# Side-chain swaps in a minibinder against an archaeal NifU domain protein

The target was a nitrogen-fixing NifU domain protein from Archaea.

Target sequence: MTNLGYTEKVLDHFKNPRNPGRIEDADVTARVGSAACGDMVQLYMKVNPETEVIEDIKFESFGCAANIASTSATTELAKGKTLEEARGIHFKDVVEELGGLPKQKVHCAQLATSGLKAAIMKYEAIKGKRSIDEDFVRRMMTGVLDPAKGLNIVAAKRVDGIEVEGRRVRVVLSQDLDPETRATMAQDVVGALSGLDLEVSVEGAPGSGEMAQDK

Starting minibinder sequence: DTEVFFVEIPVPKEELPEAIERAKKLAREIAKNYKRIEIIFRFNYGDKSADLDAYRVEKRPLHFTLAEL

Backbone model:
């Protein structure tokens, strides 16, 4: 354990990440976090369609040591598991695998496991086993972070509305955000819902939000 | 060229803003030698602490966050 509370396992995962990189022909990808603050995780997964075993999983992250280590450990815990088993992976399992995390870094394990759950939910939707309704979209939105509050945008009360009609998804972001922050958050929302053959619109989007002059 | 550094700094509360700026300058100098790095400066002032967390991955600019503990 280091003086700042990083364990030898955290340092090892940071210096020698497991499953780094992309999967070019992934069955599903999931993007969680916030591009604005650098806490961004992209997961790539290949799943056996008959057994539902996660045959391959990889990640990209540009965050701090705890972010990279948490995502590295999450991919190791998930690889070789069925989707049902992997769904049961809790952020505390990741913290335990790493031998602990400083209190102010526990959210990195939460982000990593939310990325895994998002990937599983998206795969189930792609396979027609999960409906894409308001609840689905809201759960995907919990993977998008509000950098100003250190919370996901649902918890931060940044999502004013969700409407789903067939393949069309409309997300309404809070008008309390400055236009630049809202624009970045809108991009993160679109990214979180990507790969599902959806027509996504985000209202309160950049350049013409309610916080600007009346338009 | 991948490292994590931890620096603990006792400081009077009134000097904390200046200490933070000096730490940022130091972090920028140290980071020149690393492609992937995190430097955590823990400032202790009385019975309180704050962490200045500086990190960079590859060619990205050095990112700073400040949090009271």
């Amino acid at each position: 354990m280091t003086n700042l509370g990083y364990t030898e396992k955290v340092l090892d995962h940071f210096k020698n990440p497991r499953n780094p990189g992309r999967i070019e022909d992934a069955d599903v990808t999931a993007r969680v976090g916030s591009a604005a603050c650098g806490d961004m995780v992209q997961l790539y997964m290949k799943v056996n369609p008959e057994t539902e075993v996660i045959e391959d999983i990889k990640f990209e992250s540009f965050g701090c040591a705890a972010n990279i280590a948490s995502t590295s450990a999450t991919t190791e815990l998930a690889k070789g598991k069925t989707l049902e088993e992997a769904r049961g992976i809790h952020f505390k399992d990741v913290v335990e695998e790493l031998g602990g995390l400083p209190k102010q870094k526990v959210h990195c394990a939460q982000l990593a496991t939310s990325g895994l759950k998002a990937a599983i939910m998206k795969y189930e939707a792609i396979k027609g086993k999960r409906s894409i309704d308001e609840d689905f979209v809201r759960r995907m939105m919990t993977g998008v972070l509000d950098p100003a509050k250190g919370l996901n945008i649902v918890a931060a009360k940044r999502v004013d509305g969700i409407e789903v009609e067939g393949r069309r998804v409309r997300v309404v972001l809070s008008q309390d955000l400055d236009p630049e922050t809202r624009a970045t958050m809108a991009q993160d929302v679109v990214g979180a819902l990507s790969g599902l053959d959806l027509e996504v619109s985000v209202e309160g989007a950049p350049g013409s939000g309610e916080m600007a002059q009346d338009k | 060229d991948t490292e994590v550094f931890f620096v603990e700094i006792p400081v009077p509360k009134e000097e904390l803003p200046e200490a933070i700026e000096r730490a940022k300058k130091l972090a920028r100098e140290i980071a020149k030698n690393y492609k992937r790095i995190e430097i955590i400066f823990r400032f202790n002032y009385g019975d309180k602490s704050a962490d200045l967390d500086a990190y960079r991955v590859e060619k990205r600019p050095l990112h700073f966050t400040l949090a009271e503990l």

All structures and binding effects described here are computed estimates that experiments would have to confirm.

## The binder's sheet and the loop beside target F62

The first variant, F6L/R36Q/R42A/R60F, was predicted to be a far looser binder than the starting design. Originally, binder F6 lay against target N3 and L4, and binder R36 rested on target F14 and hydrogen-bonded to its backbone. Binder R42 grazed target Q104, while binder R60 leaned on target F62. The variant could not be placed reliably on the target, so the loss could not be traced to any one contact.

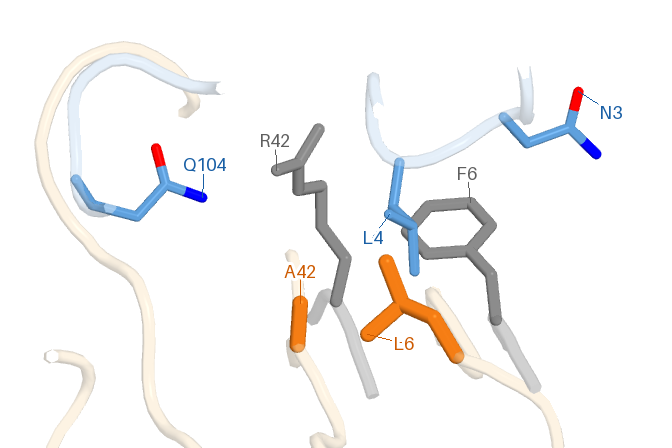
F6L and R42A laid onto the earlier pose near target N3, L4 and Q104, with old side chains gray, new ones orange and target residues blue. Here and below, any dashes link polar atoms that lie close in one sampled model; the description keeps to bonds found in a majority of the models.

In silico, the E58D variant's affinity improved over the starting design. The binder's loop glutamate had made no lasting contact, and the shorter aspartate only brushed target F62, which hardly explained the gain. This variant became the working design.

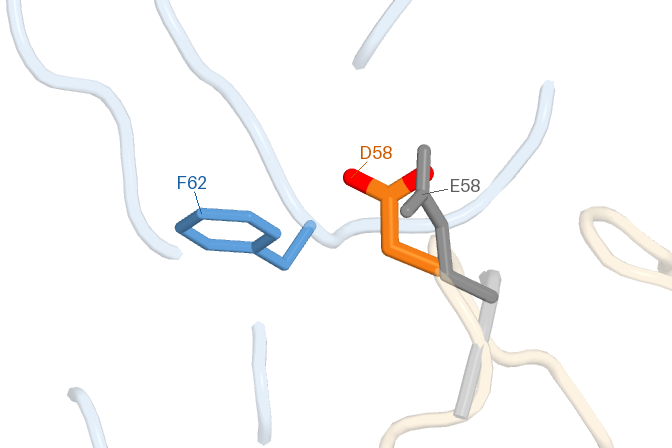
E58D beside target F62.

R36D/E38N/R42K/R60F was expected to render the binder far less potent than the working design. Binder E38 had hydrogen-bonded to target Y6 and the A65 backbone, touched target C64 and formed a salt bridge with target K105. A shorter, neutral asparagine would probably not sustain that network. However, the binder also reversed its charge at position 36 and changed at 42 and 60, and no dependable complex emerged to separate these effects.

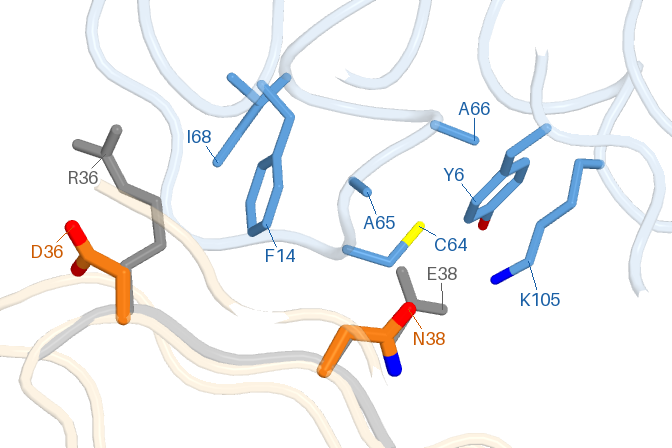
E38N and R36D laid onto the earlier pose near target Y6, F14, C64, A65 and K105.

With E3I/I37V/D51N, the modelled binder was much looser than the working design. The replaced residues had made only glancing contacts: binder E3 with target F14 and K15, binder I37 with target F14, and binder D51 with target L4 and Q104. The variant's placement was uncertain, and such light contacts did not account for the decline.

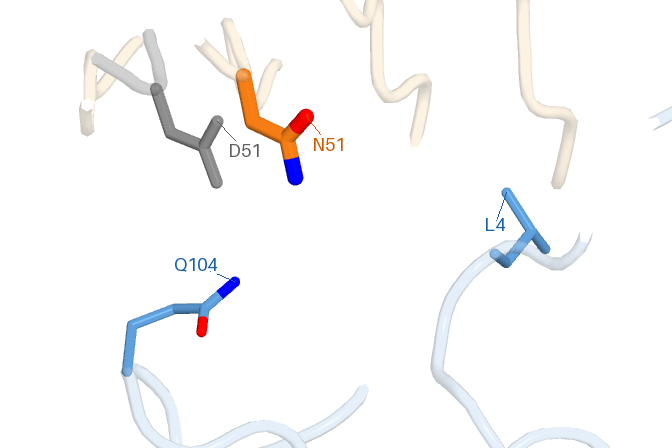
D51N near target L4 and Q104.

The computed affinity of V4L/D53G/Y55F/V57T fell steeply, and its binding mode was unresolved. Binder V4 had nestled among target Y6, L11 and F14, where leucine may have been too bulky. The other swaps removed the carboxylate paired with target K105, deleted the hydroxyl that probably bonded to the target C37 backbone, and put a polar group beside target F62. Any of these could have contributed.

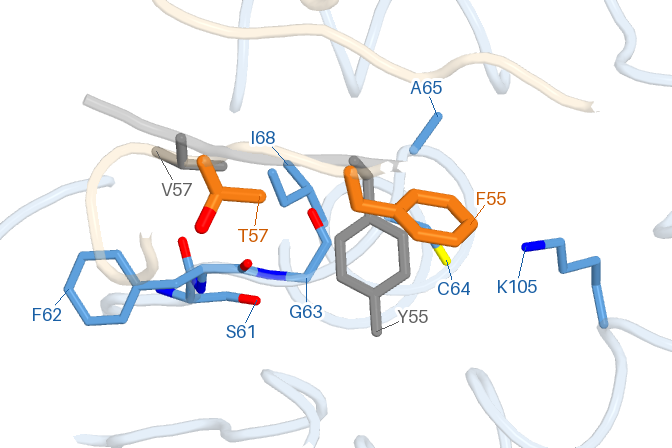
Y55F and V57T laid onto the earlier pose near target F62, G63 and C64.

## Contacts around target C37, G38 and D39

Y55W was predicted to leave the binder about as potent as the working design. Tyrosine had hydrogen-bonded to the target C37 backbone, whereas tryptophan bonded to the target F62 backbone. The larger ring still covered target G63 and C64 and also reached target G38. The trade appeared roughly even, and the swap was not adopted on its own.

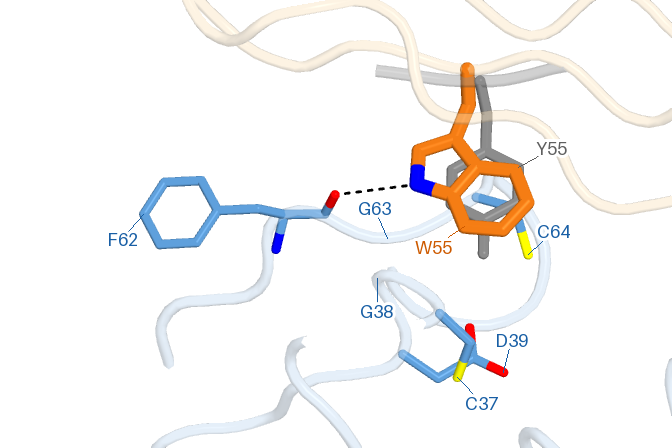
Y55W among target C37, G38, F62, G63 and C64.

When Y55W/H63F/T65R was evaluated, the result was a tighter predicted binder than the working design. Binder W55 repeated its contacts from the previous variant, and binder F63 lay over target C37 and G38, as histidine had. Binder R65 formed a salt bridge with target D39, where threonine had had no stable partner, and binder R36 gained contact with target P17. Since Y55W alone was neutral, the gain plausibly involved the new charge pair, the more hydrophobic ring at 63, or both. All three swaps were carried forward.

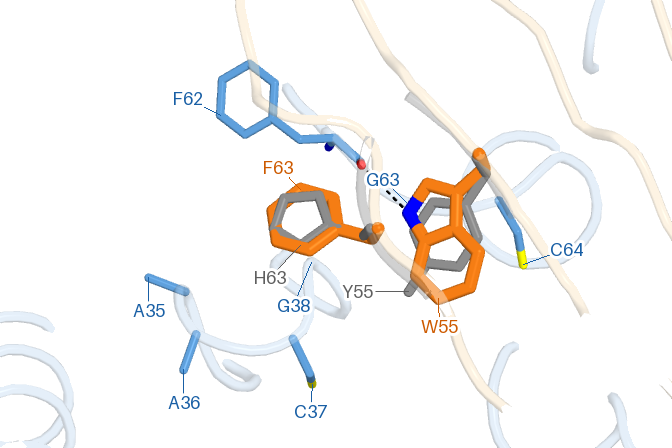
Y55W and H63F near target C37, G38, F62 and C64.

## The central strands and their flanks

In silico, affinity declined sharply with T2H/F6L/I37P/F63L. Binder H2 and L6 kept their predecessors' partners, but binder L63 only skimmed target G38 and F62 instead of covering target C37 and G38. Binder P37 lost isoleucine's faint touch on target F14. Proline lacks a backbone NH and may have distorted the second strand: the neighbouring binder R36 moved its hydrogen bond from the backbone of target F14 to that of target S61. Binder E3 also lost its salt bridge to target K15, and binder V4 its contact with target L11.

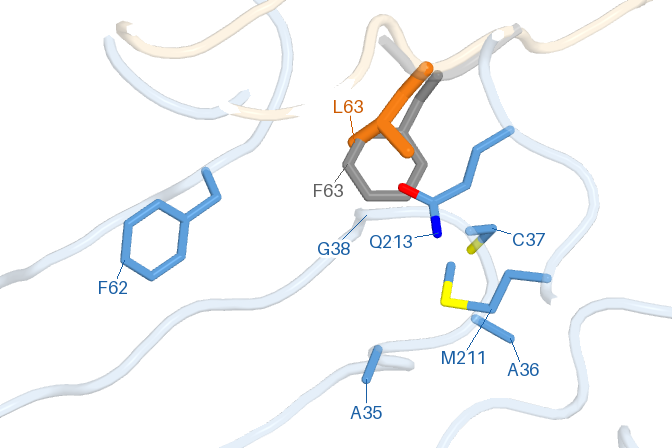
F63L near target C37, G38 and F62.

I37V/I40A/D53S/V57A was expected to make the binder less potent than the working design. Binder V37 stayed marginal at target F14, and the alanines at 40 and 57 still met target L4 and F62, respectively, though with less nonpolar surface to offer. Binder S53 could not keep the salt bridge to target K105. Contacts of binder R36 with target P17 and binder E38 with target C64 also lapsed, suggesting a generally slacker fit.

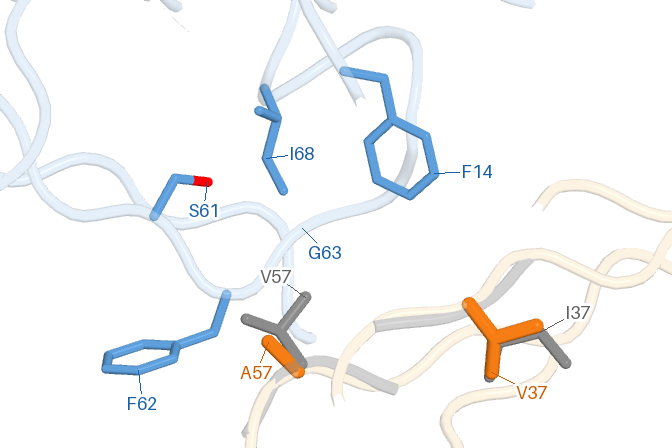
V57A and I37V near target F14, F62 and I68.

The E3D/F6R/E38R/R60S variant was modelled as a far looser binder, with no trustworthy bound arrangement. Arginine at binder position 38 put a positive charge where glutamate had paired with target K105, and another replaced the ring beside target N3 and L4. Repulsion and lost nonpolar contact were plausible causes, although the side chains facing target K15 and F62 were shortened as well.

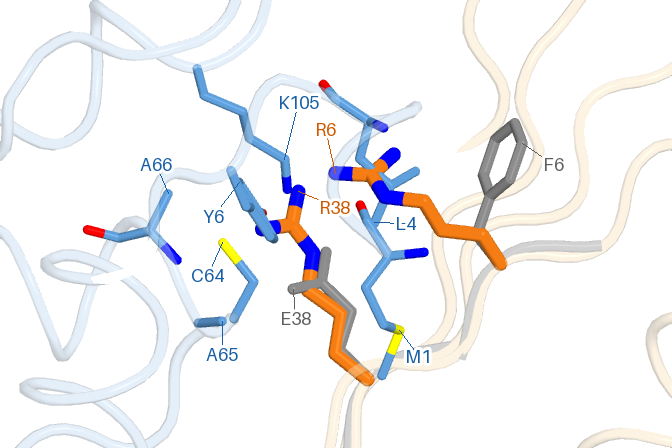
E38R and F6R laid onto the earlier pose near target L4, Y6, C64 and K105.

Computed affinity rose above that of the working design with T2S/R28E/P61R/A67T. Binder S2 sat against target F14 and K15 as threonine had, and position 28 in the binder's helix stayed out of contact. At two previously unengaged positions, binder R61 hydrogen-bonded to the target A36 backbone and binder T67 lightly touched target Q104. The new bond was a possible source of the gain, but no variant isolated it. All four swaps entered the working design.

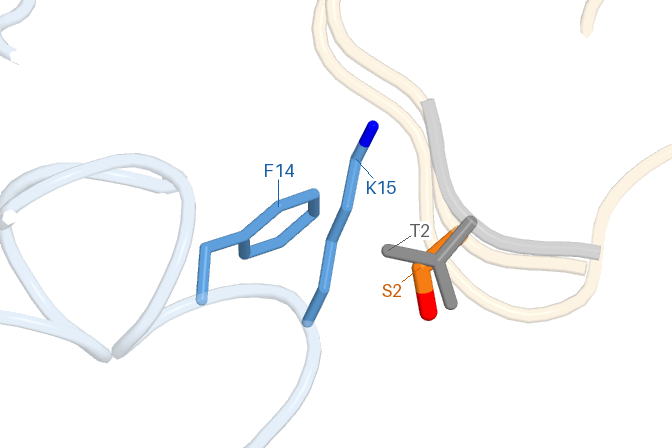
T2S beside target F14 and K15.

R36E/D53Y/V57A/F63Y was predicted to render the binder much less potent. Binder E36 lost the hydrogen bond to the target F14 backbone, as expected of a side chain without arginine's donors. Binder Y53 bonded to target Q104 and lay along target K105, but gave up the salt bridge. Binder A57 still met target F62, and binder Y63 extended its ring's contacts to target A36. The added contacts apparently did not offset the losses.

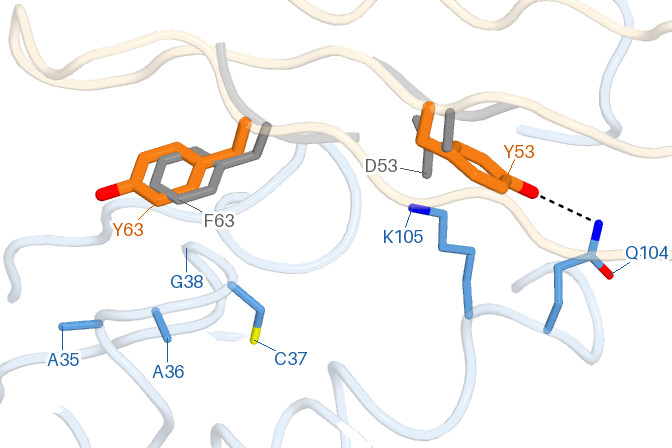
F63Y and D53Y near target A36, C37, G38, Q104 and K105.

Evaluation of F6Y/E38Y/I40V/F63I gave a far looser predicted binder than the working design. Binder Y38 kept a hydrogen bond to target Y6 but lost the bond to the target A65 backbone and the charge pair with target K105. Binder I63 left target C37 and G38, while binder W55 lost target G38 and binder R61 its bond to target A36. Binder Y6 and V40 both widened their contacts, so extra packing seemed a poor substitute for the original interactions.

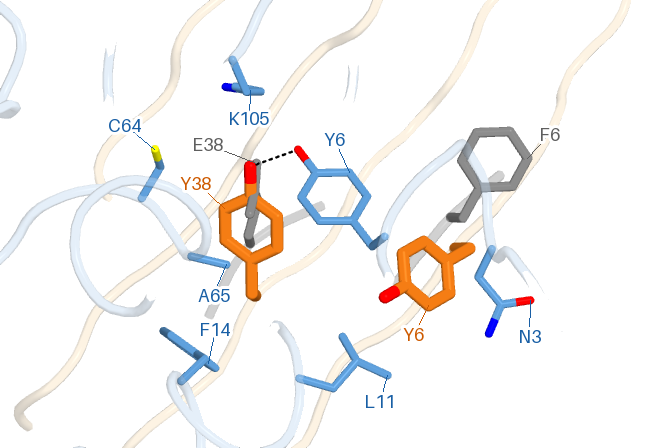
E38Y and F6Y near target N3, Y6, F14, C64, A65 and K105.

## Around target G38, F62 and F14

In silico, the F63R variant's affinity declined relative to the working design. Arginine kept contact with target C37 but not G38. Nearby, binder W55 also lost target G38, binder V57 shifted from target F62 to G38, and binder R60 left target F62. This single swap suggested that a flat, nonpolar ring suited the surface at the target's glycine and helped to seat its neighbours.

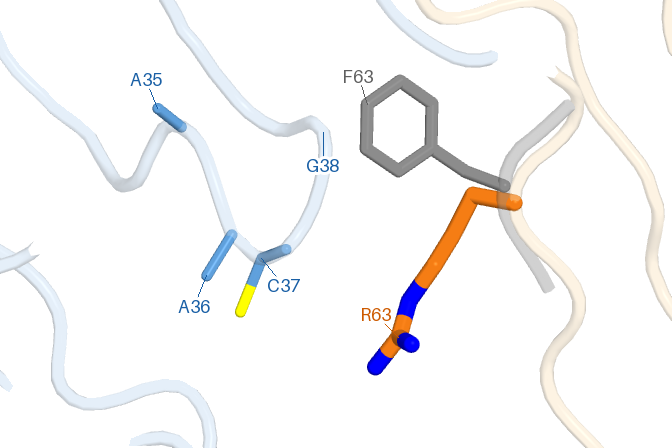
F63R near target A35, A36, C37 and G38.

E3G/R36E/V57Q was expected to leave the binder far less potent. Binder G3 and E36 both disengaged, removing the salt bridge to target K15 and the hydrogen bond and packing at target F14. Binder Q57 retained target F62, reached target I68 and bonded to the target G63 backbone, which apparently did not compensate.

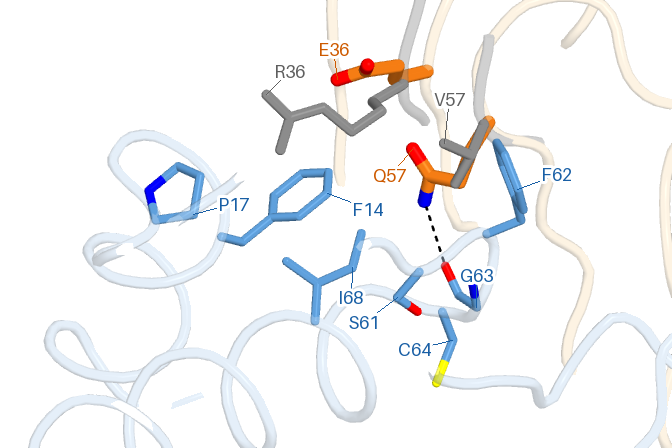
V57Q and R36E near target F14, P17, F62, G63 and I68.

For I37R/R42V/F63Y, the prediction was a much looser binder whose position on the target could not be settled. Binder I37 and R42 had only grazed target F14 and Q104, respectively, so their contacts explained little. The charge at 37 may have disturbed the binder's fold, or the added hydroxyl at 63 may have fitted poorly near target C37 and G38.

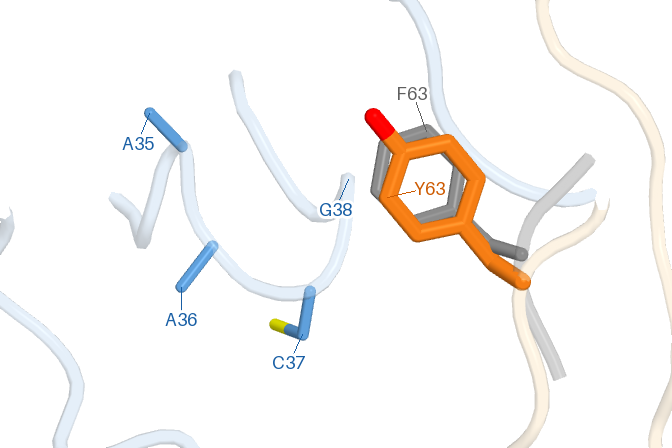
F63Y near target A35, A36, C37 and G38.

The computed affinity of I37V/A50L/K59D/L62I improved over the working design. Binder V37 brushed target F14 just as isoleucine had, and the other three positions made no persistent target contact before or after. The contacts did not explain the gain, which may have arisen within the binder's own fold. All four swaps were kept.

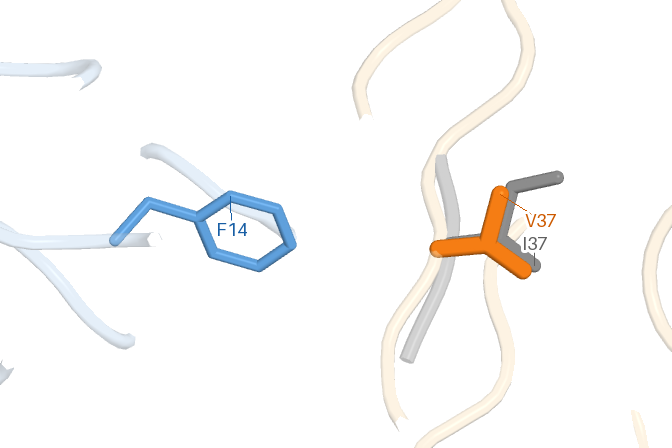
I37V beside target F14.

## The interface as a whole

That last variant was the best design overall. It carried T2S/R28E/I37V/A50L/Y55W/E58D/K59D/P61R/L62I/H63F/T65R/A67T, had a confidently modelled interface and was predicted to bind far better than the starting design.

Final sequence: DSEVFFVEIPVPKEELPEAIERAKKLAEEIAKNYKRVEIIFRFNYGDKSLDLDAWRVDDRRIFFRLTEL

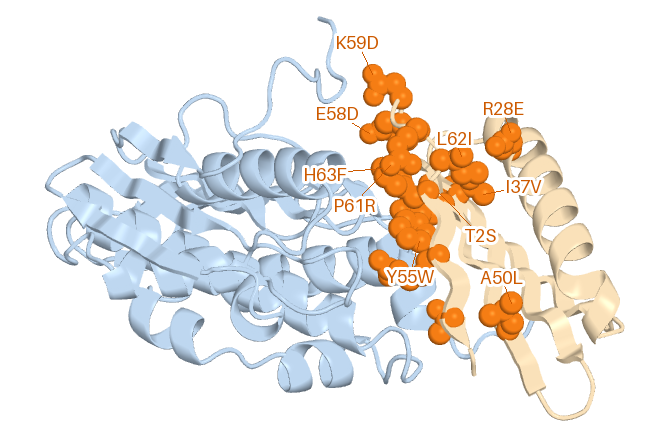
The final complex, with the target pale blue, the binder pale orange and side chains that differ from the start as orange spheres.

The predictions favored a binder with specific polar anchors: E38 facing target Y6, A65 and K105, D53 paired with target K105, R36 bonded to the target F14 backbone, and E3 paired with target K15. Around these, they favored nonpolar side chains, with binder V4 against target Y6, L11 and F14, binder F6 and I40 against target L4, and binder V57 against target F62. Every variant that altered these positions fared worse, although each carried several swaps, so individual contributions remained inferences.

Near target residues 36 to 39, the favored binder had tyrosine or tryptophan at 55, phenylalanine at 63, and arginines at 61 and 65 that reached the target A36 backbone and target D39, respectively. The predictions argued against neutralizing or reversing the anchors' charges, trimming the nonpolar side chains, placing proline in the second strand, and replacing binder F63, where arginine alone was enough to lower the computed affinity.